# A nanobody against *Escherichia coli* triosephosphate isomerase

The starting design is a nanobody that lies across helices near the C-terminus of *Escherichia coli* triosephosphate isomerase, meeting an alanine-rich surface mostly with aromatic rings. All structures here are computer models, and every effect on binding is predicted from them rather than measured.

Target: MRHPLVMGNWKLNGSRHMVHELVSNLRKELAGVAGCAVAIAPPEMYIDMAKREAEGSHIMLGAQNVDLNLSGAFTGETSAAMLKDIGAQYIIIGHSERRTYHKESDELIAKKFAVLKEQGLTPVLCIGETEAENEAGKTEEVCARQIDAVLKTQGAAAFEGAVIAYEPVWAIGTGKSATPAQAQAVHKFIRDHIAKVDANIAEQVIIQYGGSVNASNAAELFAQPDIDGALVGGASLKADAFAVIVKAAEAAKQA

Starting design: QVKLEESGGGLVQAGGSLRLSCAASERSFDAPLVAWFRQAPGAEREFVAVIFLKDGFTYYADSVKGRFTISRDNAKVTVYLQMNNLKREDTAVYFCAVFGVPKRGSPSRFKVYWGQGTQVTVSS

Backbone model:
């Protein structure tokens, strides 16, 4: 049985002061939460500090990227082995910003997925269509392609314990939002696509909504049967805003 | 069916105060959170405030923070929105939204129940 997971993607935001204050406040505001798993993904250089600040709590650490290589002459990169060493667990790959600004291909992202699984880490695979693709009616086609990069090369077993985040790129930062029904339809498609190969694995995969999530829509999103949590951007940078989302997920999924 | 009744709306001068109430039509079911939303003419419905009934955690939209207070009567399952220092921009129909599972019909799935709305009009 899959559990709800709400994860904060801090993106390119961080300082020692921010890490201390935000993690301290999150520990306080989330202390009573038991029915929803919680993770945060600071920038790489702050993961170790955030891990230390979160020790003794149930807040887990993640990362925003990973390199294919475990060691060696790859100046400037962070390996899965390093992430494992510092205690990160949920590793974001294929985020729309990386697909766009760093031109990460489906093939590269699938290789990152495999490296994370080999190291016992949990991939958070981001998928989703652009605005042009949405307007062309290609949402399902794009999501299937991005999933198949992993599914067809590594099999359904690779998704055991994994997380998928559906990011309707057209909704991120635009003022547009998927309705709960629209998000649910795509989340169901994603699950059904994996279920064609392995229904048991499909039932286990956590599928997060990665579009805009906040106090106004969190509870209705999480009321949907195939929305298992969120990959939260801007709202993750303020403890009270993030806590609303976590508590809404806990409330909706305890039924 | 769960029915929600909002009350306490009306006409008020700018700078004035109103207190809205939200109650279920039958003895309140166990709902983990209650929110207030509002909708001005020609606008989309917007979030105002939420209270989580287990721990009392509250959260407010920036536009009302410091002026509005959401609370619950512990003796009754009634949720209030105290609105102070009202402004013209606060004019809207205010909706109570209850998120939870009715005690009857267990195991019903978690969903939202909307009230019919109460009009708040801030003059001058």
């Amino acid at each position: 049985m899959r559990h709800p997971l709400v994860m904060g993607n801090w993106k390119l935001n961080g300082s020692r002061h921010m890490v201390h204050e935000l993690v301290s406040n999150l520990r306080k505001e989330l202390a009573g939460v038991a029915g929803c798993a919680v993770a945060i993904a600071p920038p790489e250089m702050y993961i170790d500090m955030a891990k230390r600040e979160a020790e003794g709590s149930h807040i887990m650490l993640g990362a925003q990227n990973v390199d294919l290589n475990l060691s060696g002459a790859f100046t400037g990169e962070t390996s899965a082995a390093m992430l494992k060493d510092i205690g990160a667990q949920y590793i974001i790959i294929g985020h729309s910003e990386r697909r766009t600004y760093h031109k990460e291909s489906d093939e590269l992202i699938a290789k990152k997925f495999a490296v994370l699984k080999e190291q016992g880490l949990t991939p958070v695979l981001c998928i989703g269509e652009t605005e042009a693709e949405n307007e062309a009616g290609k949402t399902e086609e794009v999501c299937a392609r991005q999933i198949d990069a992993v599914l067809k090369t590594q099999g359904a077993a690779a998704f055991e314990g994994a997380v998928i985040a559906y990011e309707p790129v057209w909704a991120i930062g635009t003022g547009k939002s998927a309705t709960p029904a629209q998000a649910q339809a795509v989340h169901k498609f994603i699950r059904d696509h994996i279920a064609k190969v392995d229904a048991n694995i499909a039932e286990q995969v956590i599928i997060q909504y990665g579009g805009s999530v906040n106090a106004s829509n969190a509870a209705e999103l999480f009321a949907q049967p195939d929305i298992d949590g969120a990959l939260v951007g801007g709202a993750s940078l303020k403890a009270d805003a993030f806590a609303v989302i976590v508590k809404a997920a806990e409330a909706a999924k305890q039924a | 069916q769960v029915k929600l009744e909002e009350s306490g709306g009306g006409l008020v001068q700018a700078g004035g105060s109103l207190r809205l109430s939200c109650a279920a039509s039958e003895r309140s079911f166990d709902a983990p959170l209650v929110a207030w939303f509002r909708q001005a003419p020609g606008a989309e419905r917007e979030f105002v405030a939420v209270i989580f009934l287990k721990d009392g955690f509250t959260y407010y939209a920036d536009s009302v923070k410091g002026r509005f207070t959401i609370s619950r009567d512990n003796a009754k399952v009634t949720v209030y929105l105290q609105m102070n220092n009202l402004k013209r921009e606060d004019t809207a129909v205010y909706f109570c939204a209850v998120f939870g599972v009715p005690k009857r019909g267990s195991p019903s799935r978690f969903k939202v129940y909307w009230g019919q709305g109460t009009q708040v009009t801030v003059s001058s």

Numbering is sequential along each chain, with no antibody scheme. In CDR2, Phe52, Phe57 and Tyr59 gather around target Val244, while Asp55 pairs with target Lys247. Framework residues Phe37 and Phe47 cover target Ser216. In CDR3, Phe99, Val112 and Phe110 rest on target Ala219, Glu220 and Ala223, respectively, and Pro32 of CDR1 meets target Ala251.

## Mutant 1: Phe52Val, Phe57Tyr, Phe99Met

Three binder rings change. Phe52 touches target Val244, Lys247 and Ala248; Phe57 touches target Asp240, Ala243, Val244 and Lys247; and Phe99 touches target Ala219.

The combination is predicted to impair binding severely. No reliable pose emerges, so contacts cannot explain the loss, though removing two aromatic rings may cost too much packing.

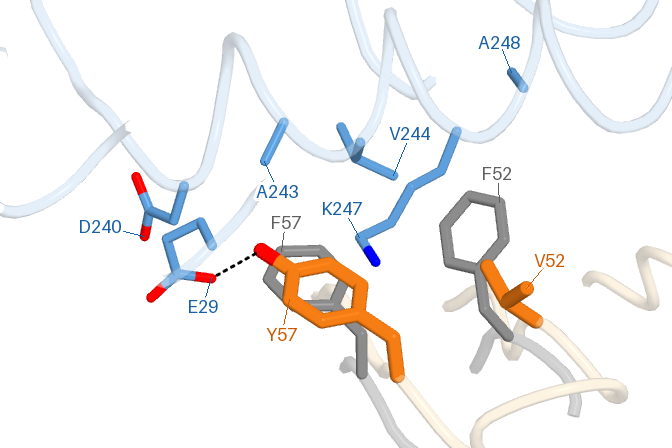
Phe57Tyr and Phe52Val near target Val244 and Lys247, with old side chains gray, new ones orange and target residues blue. Throughout, dashed lines are the polar contacts of just the one model drawn; the text counts only contacts that most of the models share.

## Mutant 2: Phe57Tyr

This substitution alone adds a hydroxyl to the ring lying on target Asp240, Ala243, Val244 and Lys247.

Binding is predicted to improve, and this becomes the working design. Tyr57 keeps target Lys247 but trades its other contacts for packing and a hydrogen bond with target Glu29. The hydroxyl probably helps by offering that carboxylate a donor, which phenylalanine lacks.

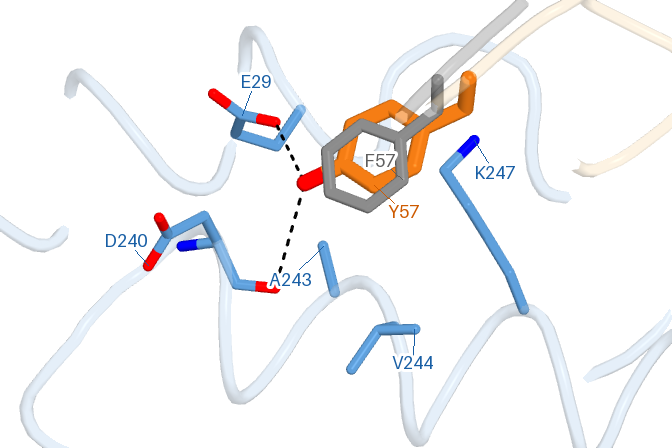
Phe57Tyr with target Glu29, Asp240 and Lys247.

## Mutant 3: Phe52Trp

A larger ring replaces Phe52, which sits against target Val244, Lys247 and Ala248.

This is predicted to impair binding greatly. Trp52 retains the first two contacts but loses Ala248, suggesting that the indole cannot settle against the helix as a phenyl ring does.

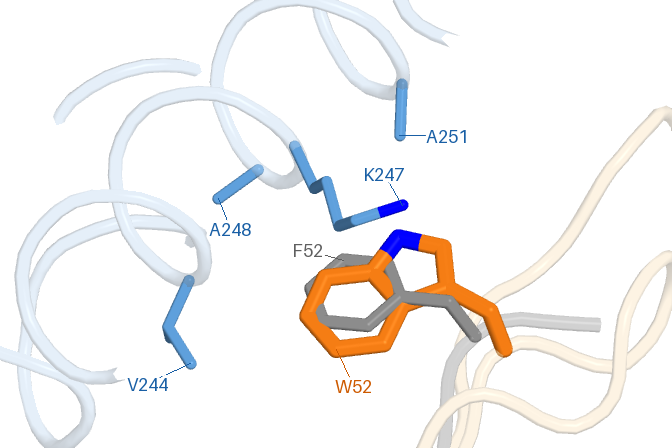
Phe52Trp with target Val244, Lys247 and Ala248.

## Mutant 4: Asp55Phe, Tyr57Arg, Tyr59Phe

Asp55 forms the salt bridge to target Lys247, Tyr57 hydrogen-bonds to target Glu29, and Tyr59 covers target Ala215, Asp240, Ala241 and Val244.

Predicted binding is badly impaired, and the nanobody cannot be placed with confidence. Removing the partner of Lys247 while adding a positive charge nearby is a plausible cause, but no substitution is isolated.

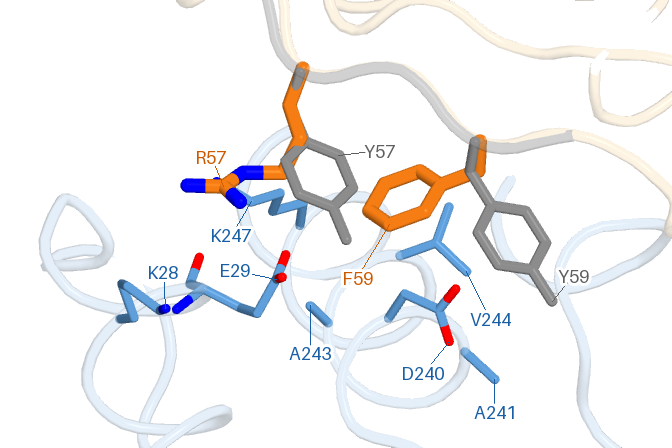
Tyr57Arg and Tyr59Phe, laid onto the earlier design's pose, with target Glu29, Asp240 and Lys247.

## Mutant 5: Phe29Leu, Val101Arg

Binder Phe29, in CDR1, has no lasting target contact, and Val101, in CDR3, only grazes the target's terminal Ala255.

The pair is predicted to improve binding, and both join the working design. Arg101 hydrogen-bonds to the backbone of target Ala252 and Gln254, while Leu29 remains unengaged. Arginine suits the exposed carbonyls at a helix end, a likely source of the gain, although Leu29 could contribute indirectly.

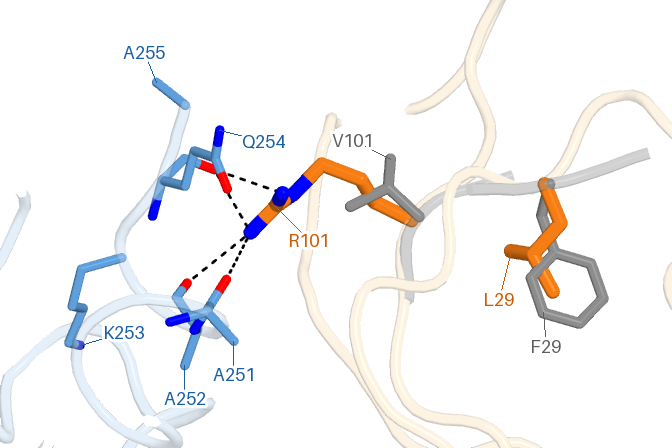
Val101Arg and Phe29Leu, with target residues Ala251 through Ala255.

## Mutant 6: Pro32Val, Tyr59Ser, Phe99Tyr

Pro32 meets target Ala251, Tyr59 spans target Ala215, Asp240, Ala241 and Val244, and Phe99 now lies on target Ala219 and Glu220.

Together these substitutions are predicted to impair binding sharply. Val32 keeps its contact, but Ser59 only brushes target Asp240 and Val244, and Tyr99 loses target Glu220. The missing ring at 59 is the most obvious suspect, though the others may share the cost.

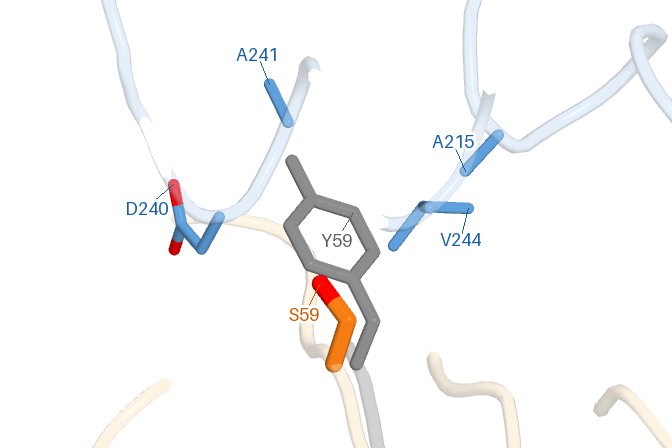
Tyr59Ser with target Ala215, Asp240, Ala241 and Val244.

## Mutant 7: Arg109Trp, Phe110Tyr

In CDR3, Arg109 skims target Ala223 and Gln224, while Phe110 nestles among target Ala223, Ala251 and Ala252.

A large impairment of binding is predicted. Trp109 finds no stable partner. Tyr110 keeps only Ala252 of the three alanines and hydrogen-bonds to target Gln254, while one Arg101 backbone bond moves from target Ala252 to Ala255. The hydroxyl may draw the ring off its nonpolar seat.

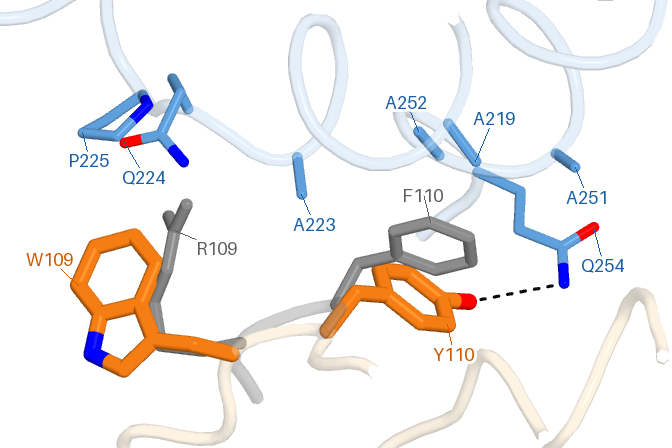
Phe110Tyr and Arg109Trp with target Ala223, Ala252 and Gln254.

## Mutant 8: Phe99Tyr, Arg109Ser, Phe110Val

These substitutions alter the ring on target Ala219 and Glu220, the loosely engaged Arg109, and the ring on target Ala223, Ala251 and Ala252.

They are predicted to impair binding heavily. Tyr99 holds only target Ala219, Val110 reaches only target Ala252, and Ser109 makes no persistent contact. Valine is probably too short to span the alanines, though its effect is not separable here.

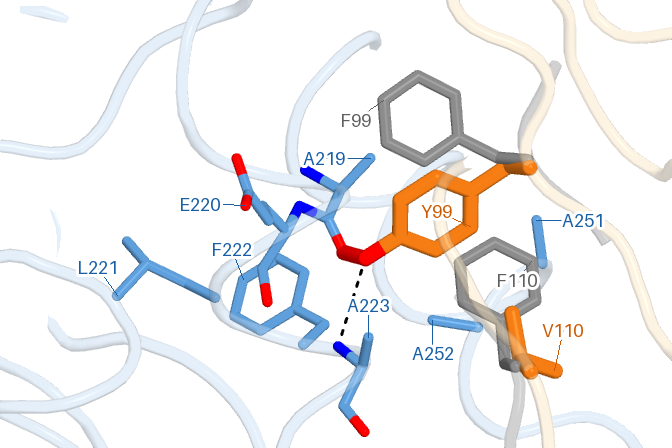
Phe110Val and Phe99Tyr with target Ala219, Glu220, Ala223 and Ala252.

## Mutant 9: Tyr57Ile, Phe99Met

Nonaromatic side chains replace Tyr57, which contacts target Glu29 and Lys247, and Phe99, which contacts target Ala219 and Glu220.

The prediction is severely impaired binding, with no dependable pose to interpret. Isoleucine's side chain cannot hydrogen-bond to Glu29, which may be part of the reason.

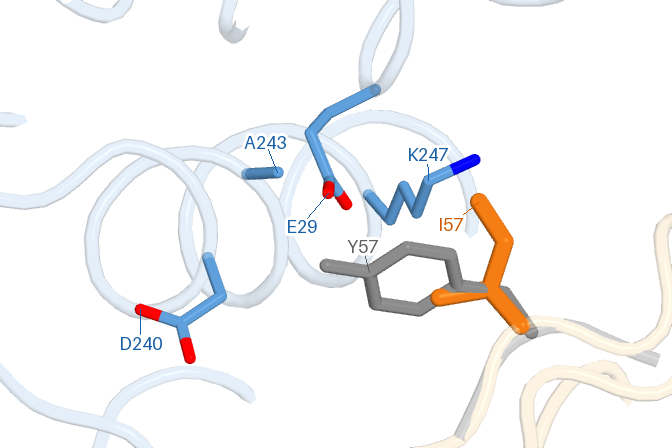
Tyr57Ile, laid onto the earlier design's pose, with target Glu29 and Lys247.

## Mutant 10: Phe110Arg

A charged side chain replaces the ring on target Ala223, Ala251 and Ala252.

This single substitution is predicted to impair binding greatly. Arg110 bonds to the backbone of target Ala251 and Gln254, but Arg101 loses both of its backbone bonds. Binder Phe99 leaves target Glu220 and picks up the three alanines. The arginines appear to compete for one helix end, while the alanine patch seems to prefer a nonpolar ring.

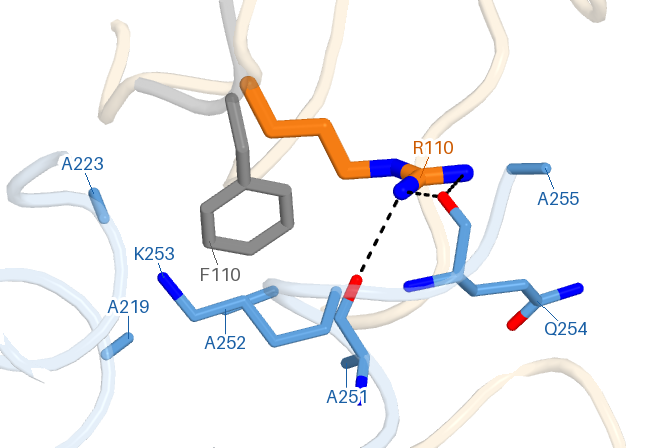
Phe110Arg with target Ala223, Ala251, Ala252 and Gln254.

## Mutant 11: Phe52Tyr

Here the CDR2 ring against target Val244, Lys247 and Ala248 gains a hydroxyl.

The change is predicted to impair binding. Tyr52 keeps Lys247, touches target Ala251 and hydrogen-bonds to target Glu250, but leaves Val244 and Ala248; binder Leu33 takes up the latter. The new bond apparently does not repay the displaced packing.

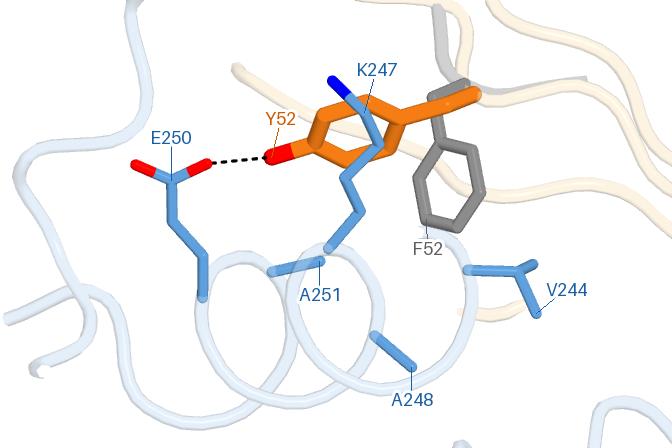
Phe52Tyr with target Val244, Ala248 and Glu250.

## Mutant 12: Phe110Leu, Val112Glu

Phe110 covers target Ala223, Ala251 and Ala252, and Val112 leans on target Glu220.

Predicted binding is impaired. Leu110 misses Ala223, and Glu112 places its negative charge beside Glu220. Reduced packing and repulsion probably outweigh a new salt bridge between binder Lys54 and target Glu250.

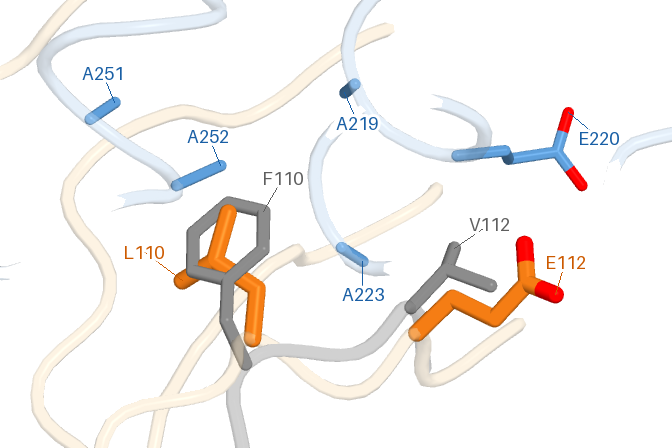
Phe110Leu and Val112Glu with target Glu220, Ala223 and Ala251.

## Mutant 13: Ser28Asn, Pro32Ala, Pro107Asp

Pro32 rests on target Ala251, whereas Ser28 in CDR1 and Pro107 in CDR3 have no consistent target contact.

The trio is predicted to improve binding and enters the working design. Asn28 and Asp107 stay unengaged, Ala32 only grazes Ala251, and binder Lys54 gains the salt bridge to target Glu250. The substituted residues' own contacts do not explain the gain; removing two prolines may let the loops settle differently.

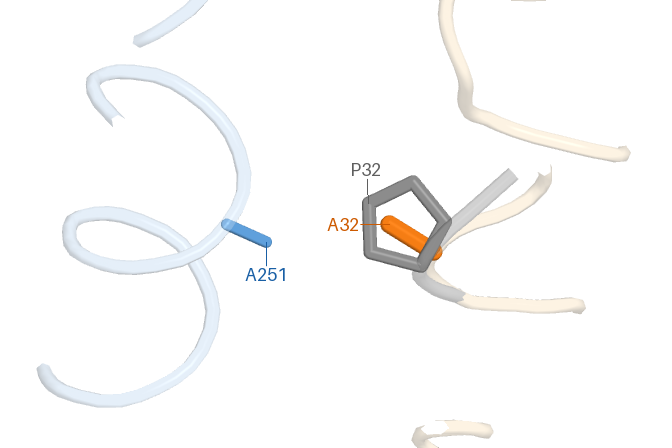
Pro32Ala with target Ala251.

## Mutant 14: Asp55Tyr

A neutral ring replaces the CDR2 carboxylate paired with target Lys247.

This is predicted to impair binding drastically. The nanobody adopts a different pose, with Tyr55 against target Gln89, Tyr90 and Thr122 and hydrogen-bonded to the last. The salt bridge may help fix the original placement, or tyrosine may be too bulky there.

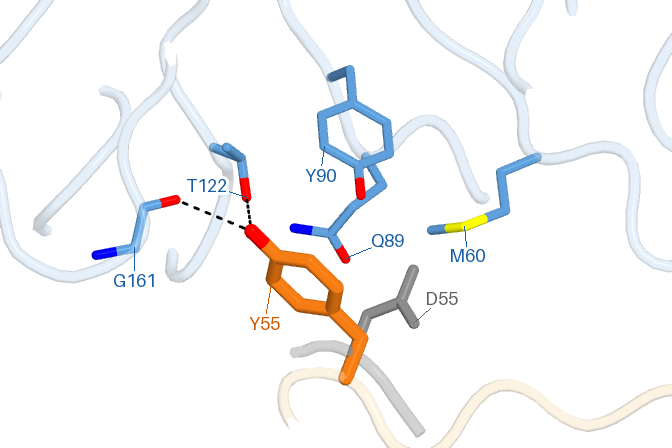
Asp55Tyr, with the old binder laid onto the new pose, near target Gln89, Tyr90 and Thr122.

## The final design

The best design is mutant 13: QVKLEESGGGLVQAGGSLRLSCAASERNLDAALVAWFRQAPGAEREFVAVIFLKDGYTYYADSVKGRFTISRDNAKVTVYLQMNNLKREDTAVYFCAVFGRPKRGSDSRFKVYWGQGTQVTVSS

It carries Ser28Asn, Phe29Leu, Pro32Ala, Phe57Tyr, Val101Arg and Pro107Asp, and is predicted to bind far better than the start. In its confidently modelled interface, Arg101 also bonds to the backbone of target Ala251, and framework Lys65 pairs with target Asp240.

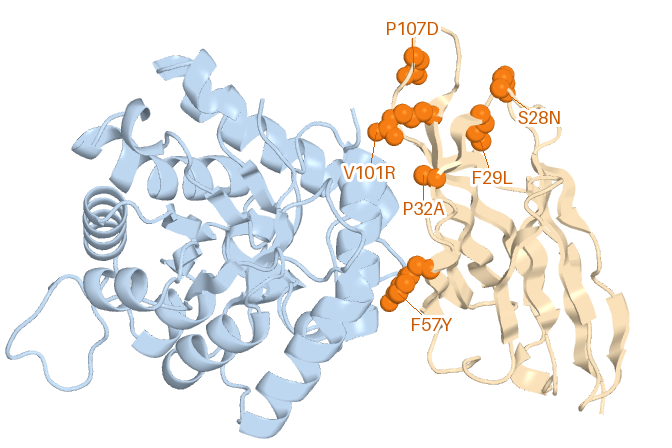
The final complex, with the target pale blue, the binder pale orange and side chains that differ from the start as orange spheres.

## What this target wants

The predictions favor aromatic rings over the target's small nonpolar side chains. Phenylalanine is preferred at binder positions 52 and 110. Tyr59 and Phe99 also look worth keeping, although they change only in combinations; framework Phe37 and Phe47 are untested.

Around that core, the models favor matched polar partners: Tyr57 for target Glu29, Asp55 for target Lys247, Lys54 for target Glu250, and probably Arg101 for the target's C-terminal backbone. They argue against enlarging the ring at 52, shrinking or charging the one at 110, and, more tentatively, placing an acid at 112. New hydrogen bonds are favored when they leave the packing of Phe52 and Phe110 intact.